Q: The target is virulence-associated protein 2 from Helicobacter, possibly just one domain of it, and the binder is an antibody Fv.

Target: MKNRKALNFDLSTNELKKHFNSTAEAYSQIKIFMIENGFEHRQYSGYISKEPMNEREITKLVRKLNKQLSWLSTCVLNFDVTDIGEQHDLTHLLTGKKSKIAEFEISNESNEAKKTELIRKHR

Starting design: VH: QVQLVQSGAEVKKPGSSVKVSCKASGYTFTDHTISWVRQAPGQGLEYLGIIIPLDNSANYNEKFKGRVTITADKSTSTAYMELSSLRSEDTAVYYCARLAAFAVDKERYEDVWGQGTMVTVSS VL: DVVMTQSPLSLPVTLGQPASISCRSSQSFLDDDDFNFLYWFQQRPGQSPRRLIYEASNRASGVPDRFSGSGSGTDFTLKISRVEAEDVGVYYCMQVLFPTITFGQGTKLEIK

Backbone model:
Amino acid sequence: MKNRKALNFDLSTNELKKHFNSTAEAYSQIKIFMIENGFEHRQYSGYISKEPMNEREITKLVRKLNKQLSWLSTCVLNFDVTDIGEQHDLTHLLTGKKSKIAEFEISNESNEAKKTELIRKHR
Amino acid sequence: QVQLVQSGAEVKKPGSSVKVSCKASGYTFTDHTISWVRQAPGQGLEYLGIIIPLDNSANYNEKFKGRVTITADKSTSTAYMELSSLRSEDTAVYYCARLAAFAVDKERYEDVWGQGTMVTVSS
Amino acid sequence: DVVMTQSPLSLPVTLGQPASISCRSSQSFLDDDDFNFLYWFQQRPGQSPRRLIYEASNRASGVPDRFSGSGSGTDFTLKISRVEAEDVGVYYCMQVLFPTITFGQGTKLEIK
Repeated sequence: MKNRKALNFDLSTNELKKHFNSTAEAYSQIKIFMIENGFEHRQYSGYISKEPMNEREITKLVRKLNKQLSWLSTCVLNFDVTDIGEQHDLTHLLTGKKSKIAEFEISNESNEAKKTELIRKHR
Repeated sequence: QVQLVQSGAEVKKPGSSVKVSCKASGYTFTDHTISWVRQAPGQGLEYLGIIIPLDNSANYNEKFKGRVTITADKSTSTAYMELSSLRSEDTAVYYCARLAAFAVDKERYEDVWGQGTMVTVSS
Repeated sequence: DVVMTQSPLSLPVTLGQPASISCRSSQSFLDDDDFNFLYWFQQRPGQSPRRLIYEASNRASGVPDRFSGSGSGTDFTLKISRVEAEDVGVYYCMQVLFPTITFGQGTKLEIK
């Protein structure tokens, strides 16, 4: 069973400074890896896969990340994955532009309303 | 379909700078990175660095750090590589490329290379 | 820093005969569940490089099956089972030590 995956992590600033003059370099390396592996950036240190992935695929990706970024294992505080459902863009509800069909489809189809708290256009 | 088209050949004097452009088409420019590679006449390939067009952040081969600047313009889907303080040793063909080397398992993401830009540095 | 050493640097081959190119990396990657971060490229005269093999042994799309890659750890091999005239060019191994990419020196394949 495949779901889209959300990755979230925290890095130790103190440990990063042992490897980098600027901690921004570390986050840039992770971002390059994630973008090239089909993830889109969310807020902070969060990434969401563009396509569904199974557990073997995400495990393989995380192992590749760890091997490619030799500094990561000493700097990571936590690194987790969450299965996520369908996401819906609700910006139009806040800006006042509505479609009766779109509202109907969102309200009738979405078990994902409980999970969908992010506005996708900010990445 | 997917295409990277580079600016034309340039002749430069030692001590000057060169800026090569790389226009992307046929894909979502901000979904991928762009790498820069050069090849001196009769020599092998040498990596310069990589850009994330989404946020205009770059990583550089340490050999060229301080002389190379890689940027991207999302509005024109164009990446740029600028090399300063040119020397005769910088005479080379400069390539931009969208490399799939960072992907875990990607037959779907083919490498795409620009046609190359010859930069000649002579007095 | 990773150093990629190719052998031979010049490879004259008779049409229809096999060819073998070796690439040695100064840094090892484990092959258990593992990624061999090694790639092979072909550059025909006057052309941009073209990916042949990704992750040591996987043929890229559109690459003829006469090309094969093998190896792990520090030692990798590209083989062409029967060389054709269109195979003339320079062959590079490439290793990714993220975010850095390192190429071997290249092997020039020529028809005798």

How does this design sit on the target?

A: Structures and outcomes here are computed rather than measured, with each effect drawn from a comparison of predicted interfaces. Numbering runs sequentially along each chain.

The antibody covers two helical stretches. On one, heavy Ile50 and Ile52 rest against target Ile32, and heavy Thr33 hydrogen-bonds to Glu36. On the other, light Phe35 and Phe37 lie against target Lys64, while light Asp33 and Glu55 form salt bridges with Arg63 and Lys64. CDR-H3 and CDR-L3 reach both stretches.

Q: The first trial is heavy S57A, in CDR-H2. What happens?

A: Ser57 only grazes target Ser28, and the edit scores level with the start. Alanine makes no lasting contact, so the hydroxyl seems dispensable. The starting design stays.

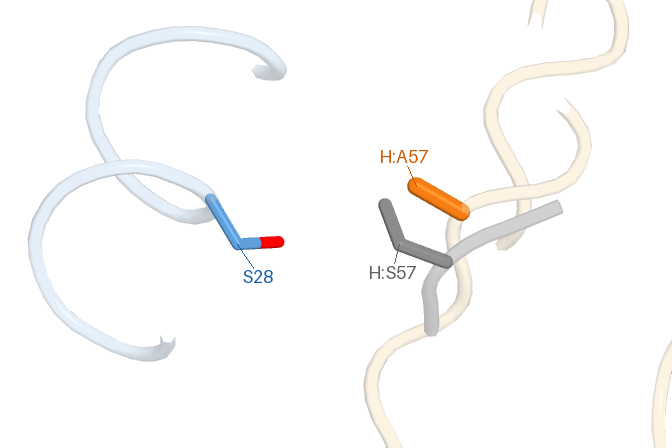
Heavy S57A beside target Ser28, with the old side chain gray, the new one orange and target residues blue. Here and below, any dashes link polar atoms that lie close in one sampled model; the discussion ignores those that don't recur across predictions.

Q: What about heavy A103D with light D34N?

A: The heavy Ala103 backbone hydrogen-bonds to target Lys64, and light Asp34 brushes Lys67. The pair makes no appreciable difference and is set aside. Asp103 merely skims target Glu36 and Asn37, Asn34 has no steady partner, and heavy Val104 loses its backbone bond to Asn37. The contacts don't explain why these losses are tolerated.

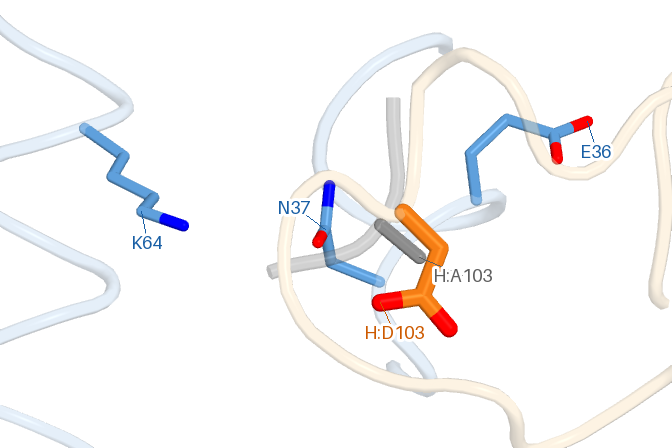
Heavy A103D with target Glu36, Asn37 and Lys64.

Q: And heavy K106S with light F98M?

A: Heavy Lys106 has no stable target contact, while light Phe98, in CDR-L3, sits against target Gln29, Ile32, Phe33, Gln68 and Leu69. This variant is predicted to bind more tightly, and both edits carry forward. Met98 keeps those neighbours except Gln29, Ser106 stays uninvolved, and heavy Phe102 gains packing against Ile32. Flexible methionine may fit this largely hydrophobic patch better than a rigid ring, though the trial doesn't separate the edits.

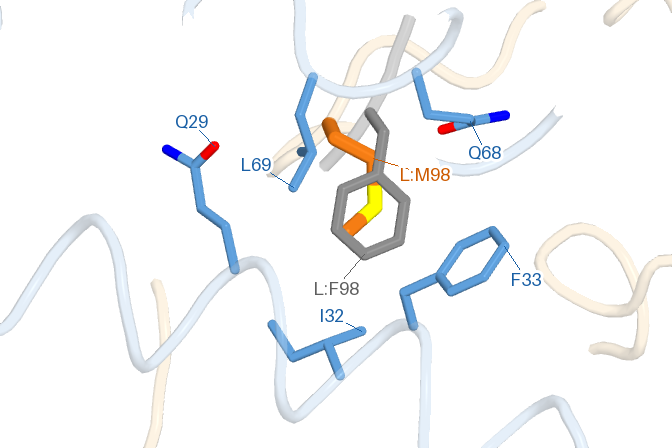
Light F98M among target Gln29, Ile32, Phe33, Gln68 and Leu69.

Q: How does light V96G/M98R fare?

A: Val96 lightly touches target Gln68, and Met98 covers the hydrophobic patch. The result is about even with the best design so far, so neither edit is kept. Gly96 makes a backbone hydrogen bond to Gln68, and light Pro99 meets Leu69. Arg98 trades methionine's packing for a bond to the target Lys67 backbone. A gain and a loss may be cancelling.

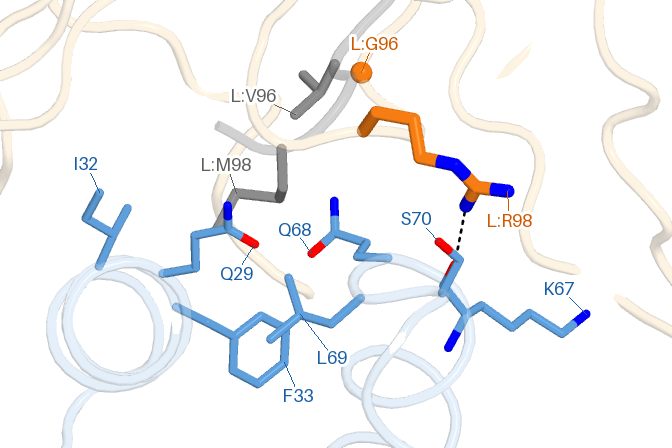
Light V96G/M98R with target residues including Ile32, Phe33, Lys67 and Gln68.

Q: What does light D31T do?

A: In the best design so far, this CDR-L1 aspartate lies against target Lys67 and forms a salt bridge with it. The edit is predicted to be neutral and isn't retained. Threonine loses the contact, suggesting that the bridge adds little, as is common when water competes for the charges.

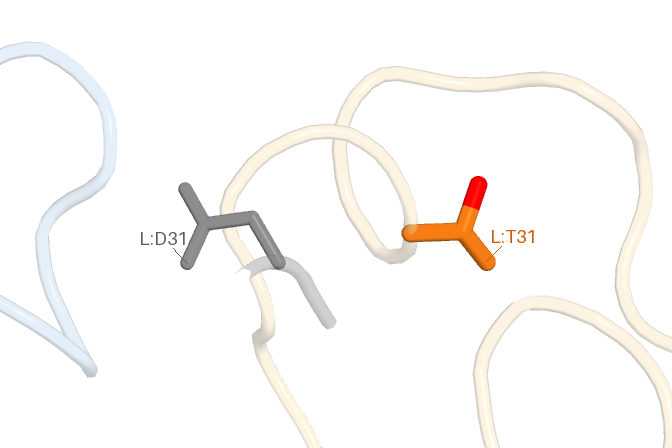
Light D31T, with the old binder laid onto the new pose and no target residue close enough to draw.

Q: And light V96G alone?

A: Valine has only its glancing contact with target Gln68. The edit scores above the best design so far and is kept. Gly96 again bonds to Gln68 through its backbone, light Leu97 settles against Gln68, and light Asp32 pairs with Lys67, although light Pro99 leaves Gln29. Glycine probably lets the loop sit closer. Since this variant differs from the V96G/M98R one only at light 98, arginine appears to cancel the benefit.

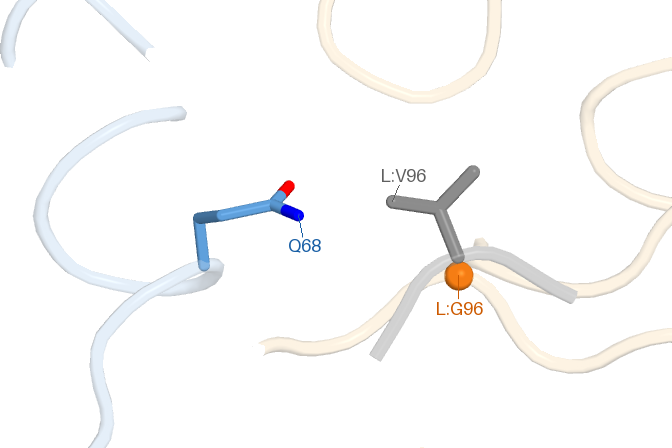
Light V96G next to target Gln68.

Q: What comes of heavy N56D?

A: Asn56, in CDR-H2, has no consistent contact with the target. The prediction hardly moves, and asparagine stays. Aspartate finds no partner either, so its charge probably has little to act on.

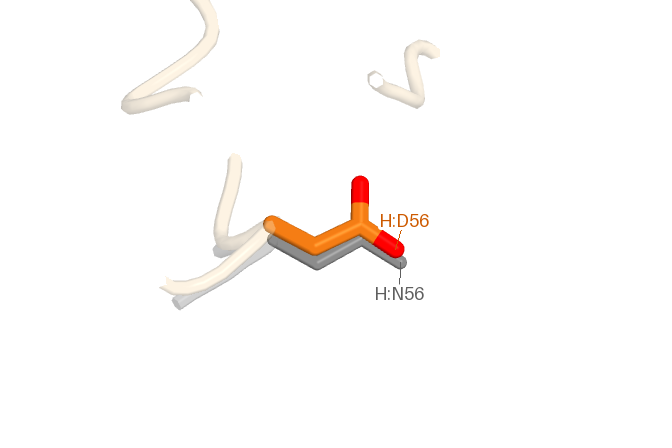
Heavy N56D, with no target residue near enough to show.

Q: And heavy E110G, in CDR-H3?

A: Glu110 also lacks a steady target contact. The edit is expected to help, and it joins the design. Gly110 makes no contact itself, but the backbones of heavy Ala101 and Phe102 now bond to target Glu36, and heavy Ile52 reaches Ile35. In exchange, heavy His32 and the Thr33 backbone lose bonds to Glu36, and Thr33 leaves Ile32. The effect looks indirect, perhaps through added flexibility or the removal of a charge letting the loop resettle.

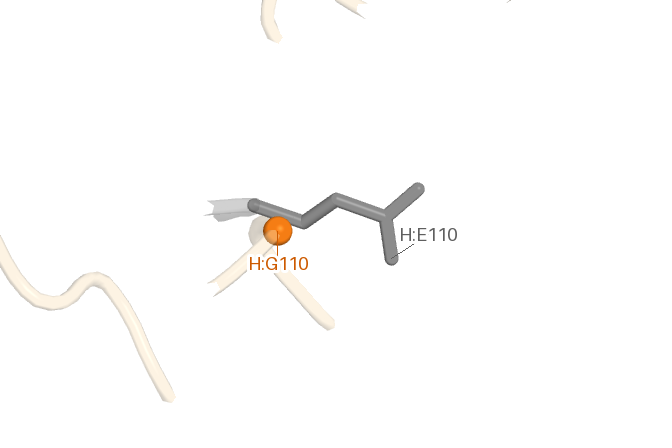
Heavy E110G, with no target residue within drawing range.

Q: How about heavy I52V?

A: Ile52 lies against target Lys31, Ile32 and Ile35. Valine scores about the same and isn't adopted. It keeps those contacts, while heavy Asp55 adds packing against Lys31 and heavy Ala103 against Glu36. A slightly smaller branched side chain apparently suffices.

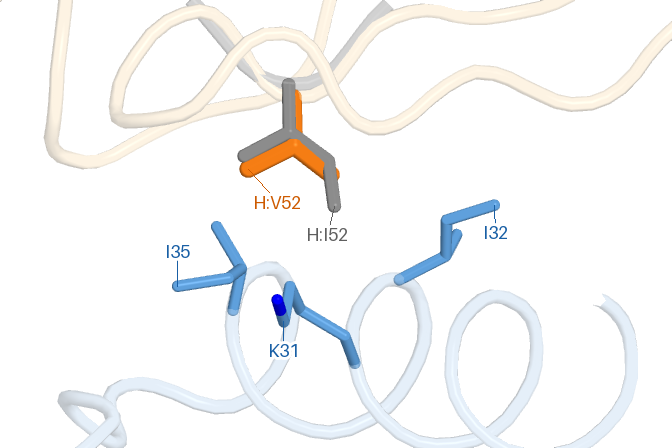
Heavy I52V with target Lys31, Ile32 and Ile35.

Q: What about heavy H32W with light M98H?

A: Heavy His32 grazes target Ile35. Light Met98 by now nestles against target Gln29, Ile32, Phe33 and Leu69, with a backbone bond to Gln68. The pair scores far below the best design so far and is dropped. Trp32 still only grazes Ile35, His98 hardly reaches Gln68, and light Leu97 loses its packing there. Polar histidine leaving the hydrophobic patch is a plausible cause, but tryptophan may contribute.

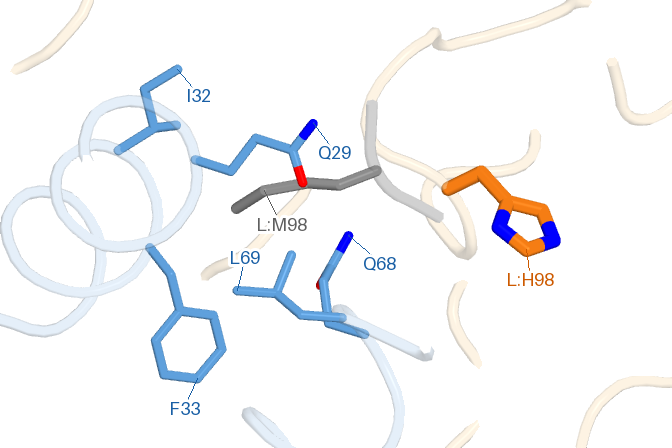
Light M98H with target Gln29, Ile32, Phe33, Gln68 and Leu69.

Q: And light F35W/M98Y?

A: Phe35 spans target Lys60, Arg63 and Lys64, and Met98 fills its patch. This variant is predicted to bind much more weakly, so both remain. Trp35 keeps only Lys64, and Tyr98 loses Phe33 and the Gln68 bond. Heavy Asn59 leaves target Ile32, and heavy Phe102 meets Gln68 as light Leu97 leaves it. The larger rings may fit poorly, though their shares of the loss are unknown.

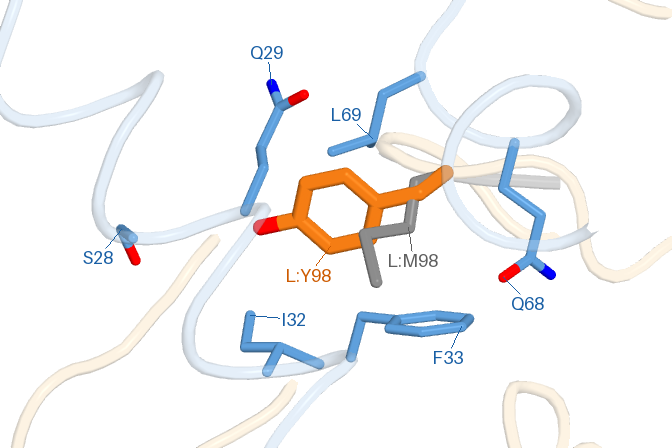
Light M98Y with target Ser28, Gln29, Ile32, Phe33, Gln68 and Leu69.

Q: What does heavy V104N do?

A: Val104, in CDR-H3, tucks against target Lys60, Leu61 and Lys64, and its backbone bonds to Asn37. The edit is expected to hurt and isn't kept. Asparagine retains the bond and the Leu61 contact but loses the lysines, while heavy Ile52 and Asn59 slip off target Ile35 and Ile32. An amide probably matches leucine and the lysines' hydrocarbon stems less well than compact, nonpolar valine.

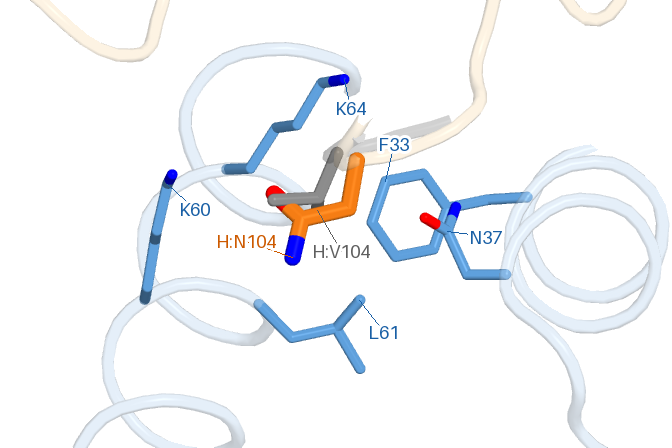
Heavy V104N with target Phe33, Asn37, Lys60, Leu61 and Lys64.

Q: How does light M98V compare?

A: Met98 reaches across to target Gln29, Ile32, Phe33 and Leu69. Valine scores below it, so methionine stays. Val98 just brushes Gln68, and light Leu97 loses its hold there. New contacts don't compensate: heavy Ser57 bonds to target Lys31, heavy Phe102 meets Gln68, and the light Phe29 backbone bonds to Lys67. Hydrophobicity seems insufficient without length.

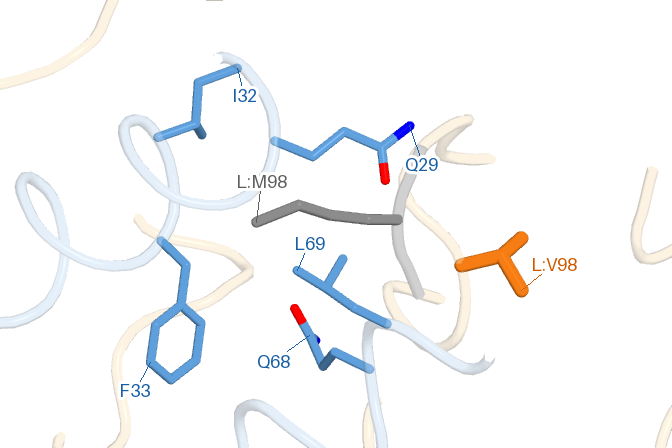
Light M98V with target Gln29, Ile32, Phe33, Gln68 and Leu69.

Q: And light G96L/L97F?

A: Both residues engage target Gln68, Gly96 by a backbone bond and Leu97 by packing. The pair is expected to hurt greatly and is discarded. Leu96 scarcely touches Gln68 and Phe97 has no steady contact, though heavy Phe102 now meets Gln68. Added bulk at either position may keep CDR-L3 from approaching closely.

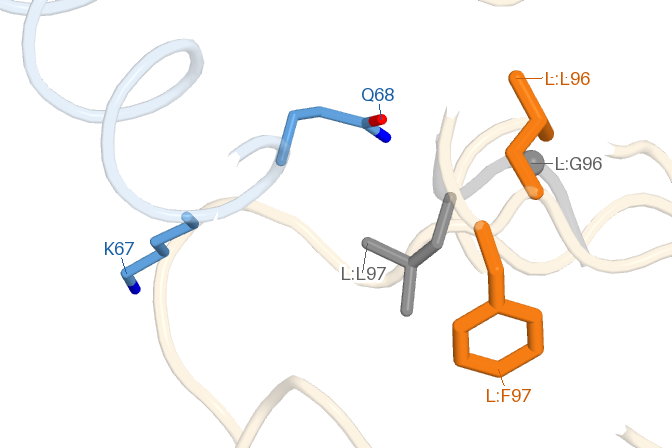
Light G96L/L97F near target Lys67 and Gln68.

Q: What happens with heavy R108N?

A: Arg108, in CDR-H3, makes only marginal contact with target Glu51. Predicted binding is far weaker, so arginine stays. Asn108 has no stable partner. The heavy Ala101 backbone switches from target Glu36 to Gln68, heavy His32 and Thr33 regain bonds to Glu36, and heavy Ile52 and Asn59 lose Ile35 and Ile32. Arginine may support the loop's shape or supply a useful charge; its direct contact doesn't explain so large an effect.

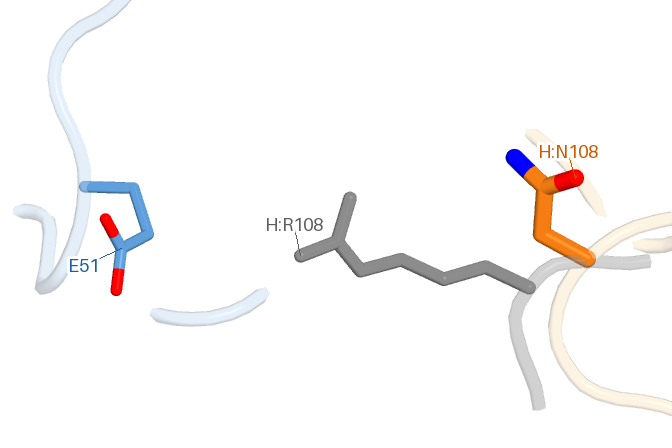
Heavy R108N near target Glu51.

Q: What about heavy V104W?

A: Valine sits among target Lys60, Leu61 and Lys64, bonded through its backbone to Asn37. Tryptophan scores far below it and is left out. It touches only Lys60, the Asn37 bond disappears, and heavy Ile52 loses Ile35. Taken with asparagine, this suggests that the site needs a side chain both small and nonpolar.

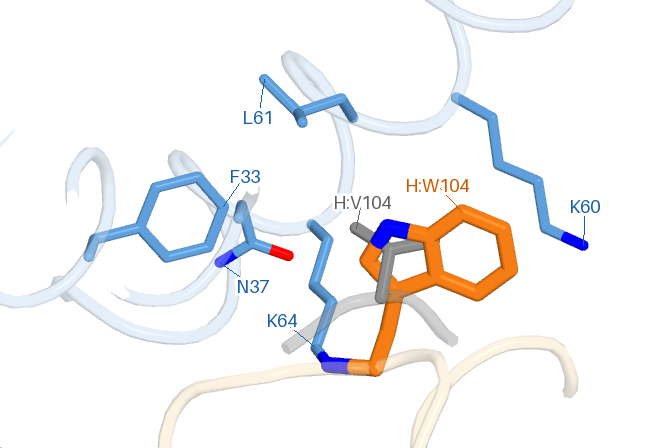
Heavy V104W with target Phe33, Asn37, Lys60, Leu61 and Lys64.

Q: And heavy A101L with light M98R?

A: Heavy Ala101 bonds through its backbone to target Glu36, and light Met98 occupies the hydrophobic patch. The variant is predicted to bind more weakly and isn't carried forward. Leu101 keeps its bond, while Arg98 again abandons the patch for the Lys67 backbone. Heavy Phe102 gains target Phe33, but light Glu55 loses its Lys64 salt bridge and light Leu97 leaves Gln68. Arginine is a likely contributor, though leucine's effect isn't isolated.

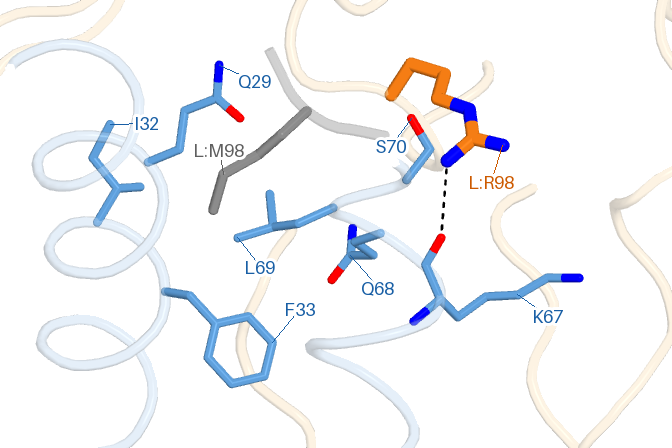
Light M98R with target residues including Ile32, Phe33, Lys67 and Leu69.

Q: Which design is best overall?

A: The one with heavy K106S/E110G and light V96G/F98M. It scores far above the start, and its interface is predicted with confidence.

Final design: VH: QVQLVQSGAEVKKPGSSVKVSCKASGYTFTDHTISWVRQAPGQGLEYLGIIIPLDNSANYNEKFKGRVTITADKSTSTAYMELSSLRSEDTAVYYCARLAAFAVDSERYGDVWGQGTMVTVSS VL: DVVMTQSPLSLPVTLGQPASISCRSSQSFLDDDDFNFLYWFQQRPGQSPRRLIYEASNRASGVPDRFSGSGSGTDFTLKISRVEAEDVGVYYCMQGLMPTITFGQGTKLEIK

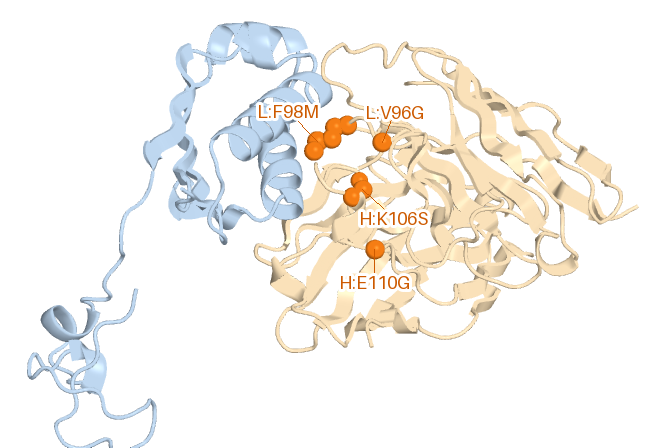
The whole final complex, with the target pale blue, the binder pale orange and side chains that differ from the start as orange spheres.

Q: So what does this target want from a binder?

A: The predictions favor a long, flexible, nonpolar side chain at light 98, against target Ile32, Phe33 and Leu69, and a compact nonpolar one at heavy 104, against Leu61 and the neighbouring lysines. They also favor close backbone contact: light Gly96 bonds to target Gln68, with light Leu97 alongside, while heavy 101 to 104 bond to Glu36, Asn37 and Lys64. Heavy Gly110 and Arg108 appear to support this indirectly.

Around that core, the best model keeps light Phe35 and Phe37 on the target's basic helix, branched hydrophobic residues at heavy 50 and 52 on Ile32, and acidic partners for Lys31, Lys50, Arg63 and Lys64. Heavy 56 and 57 and light 31 tolerate the edits tried.

The predictions argue against short or charged residues at light 98, polar or bulky ones at heavy 104, and asparagine in place of heavy Arg108. Histidine or tyrosine at light 98 and extra bulk at heavy 32 or light 35, 96 and 97 also look unfavorable, though that evidence comes from paired edits.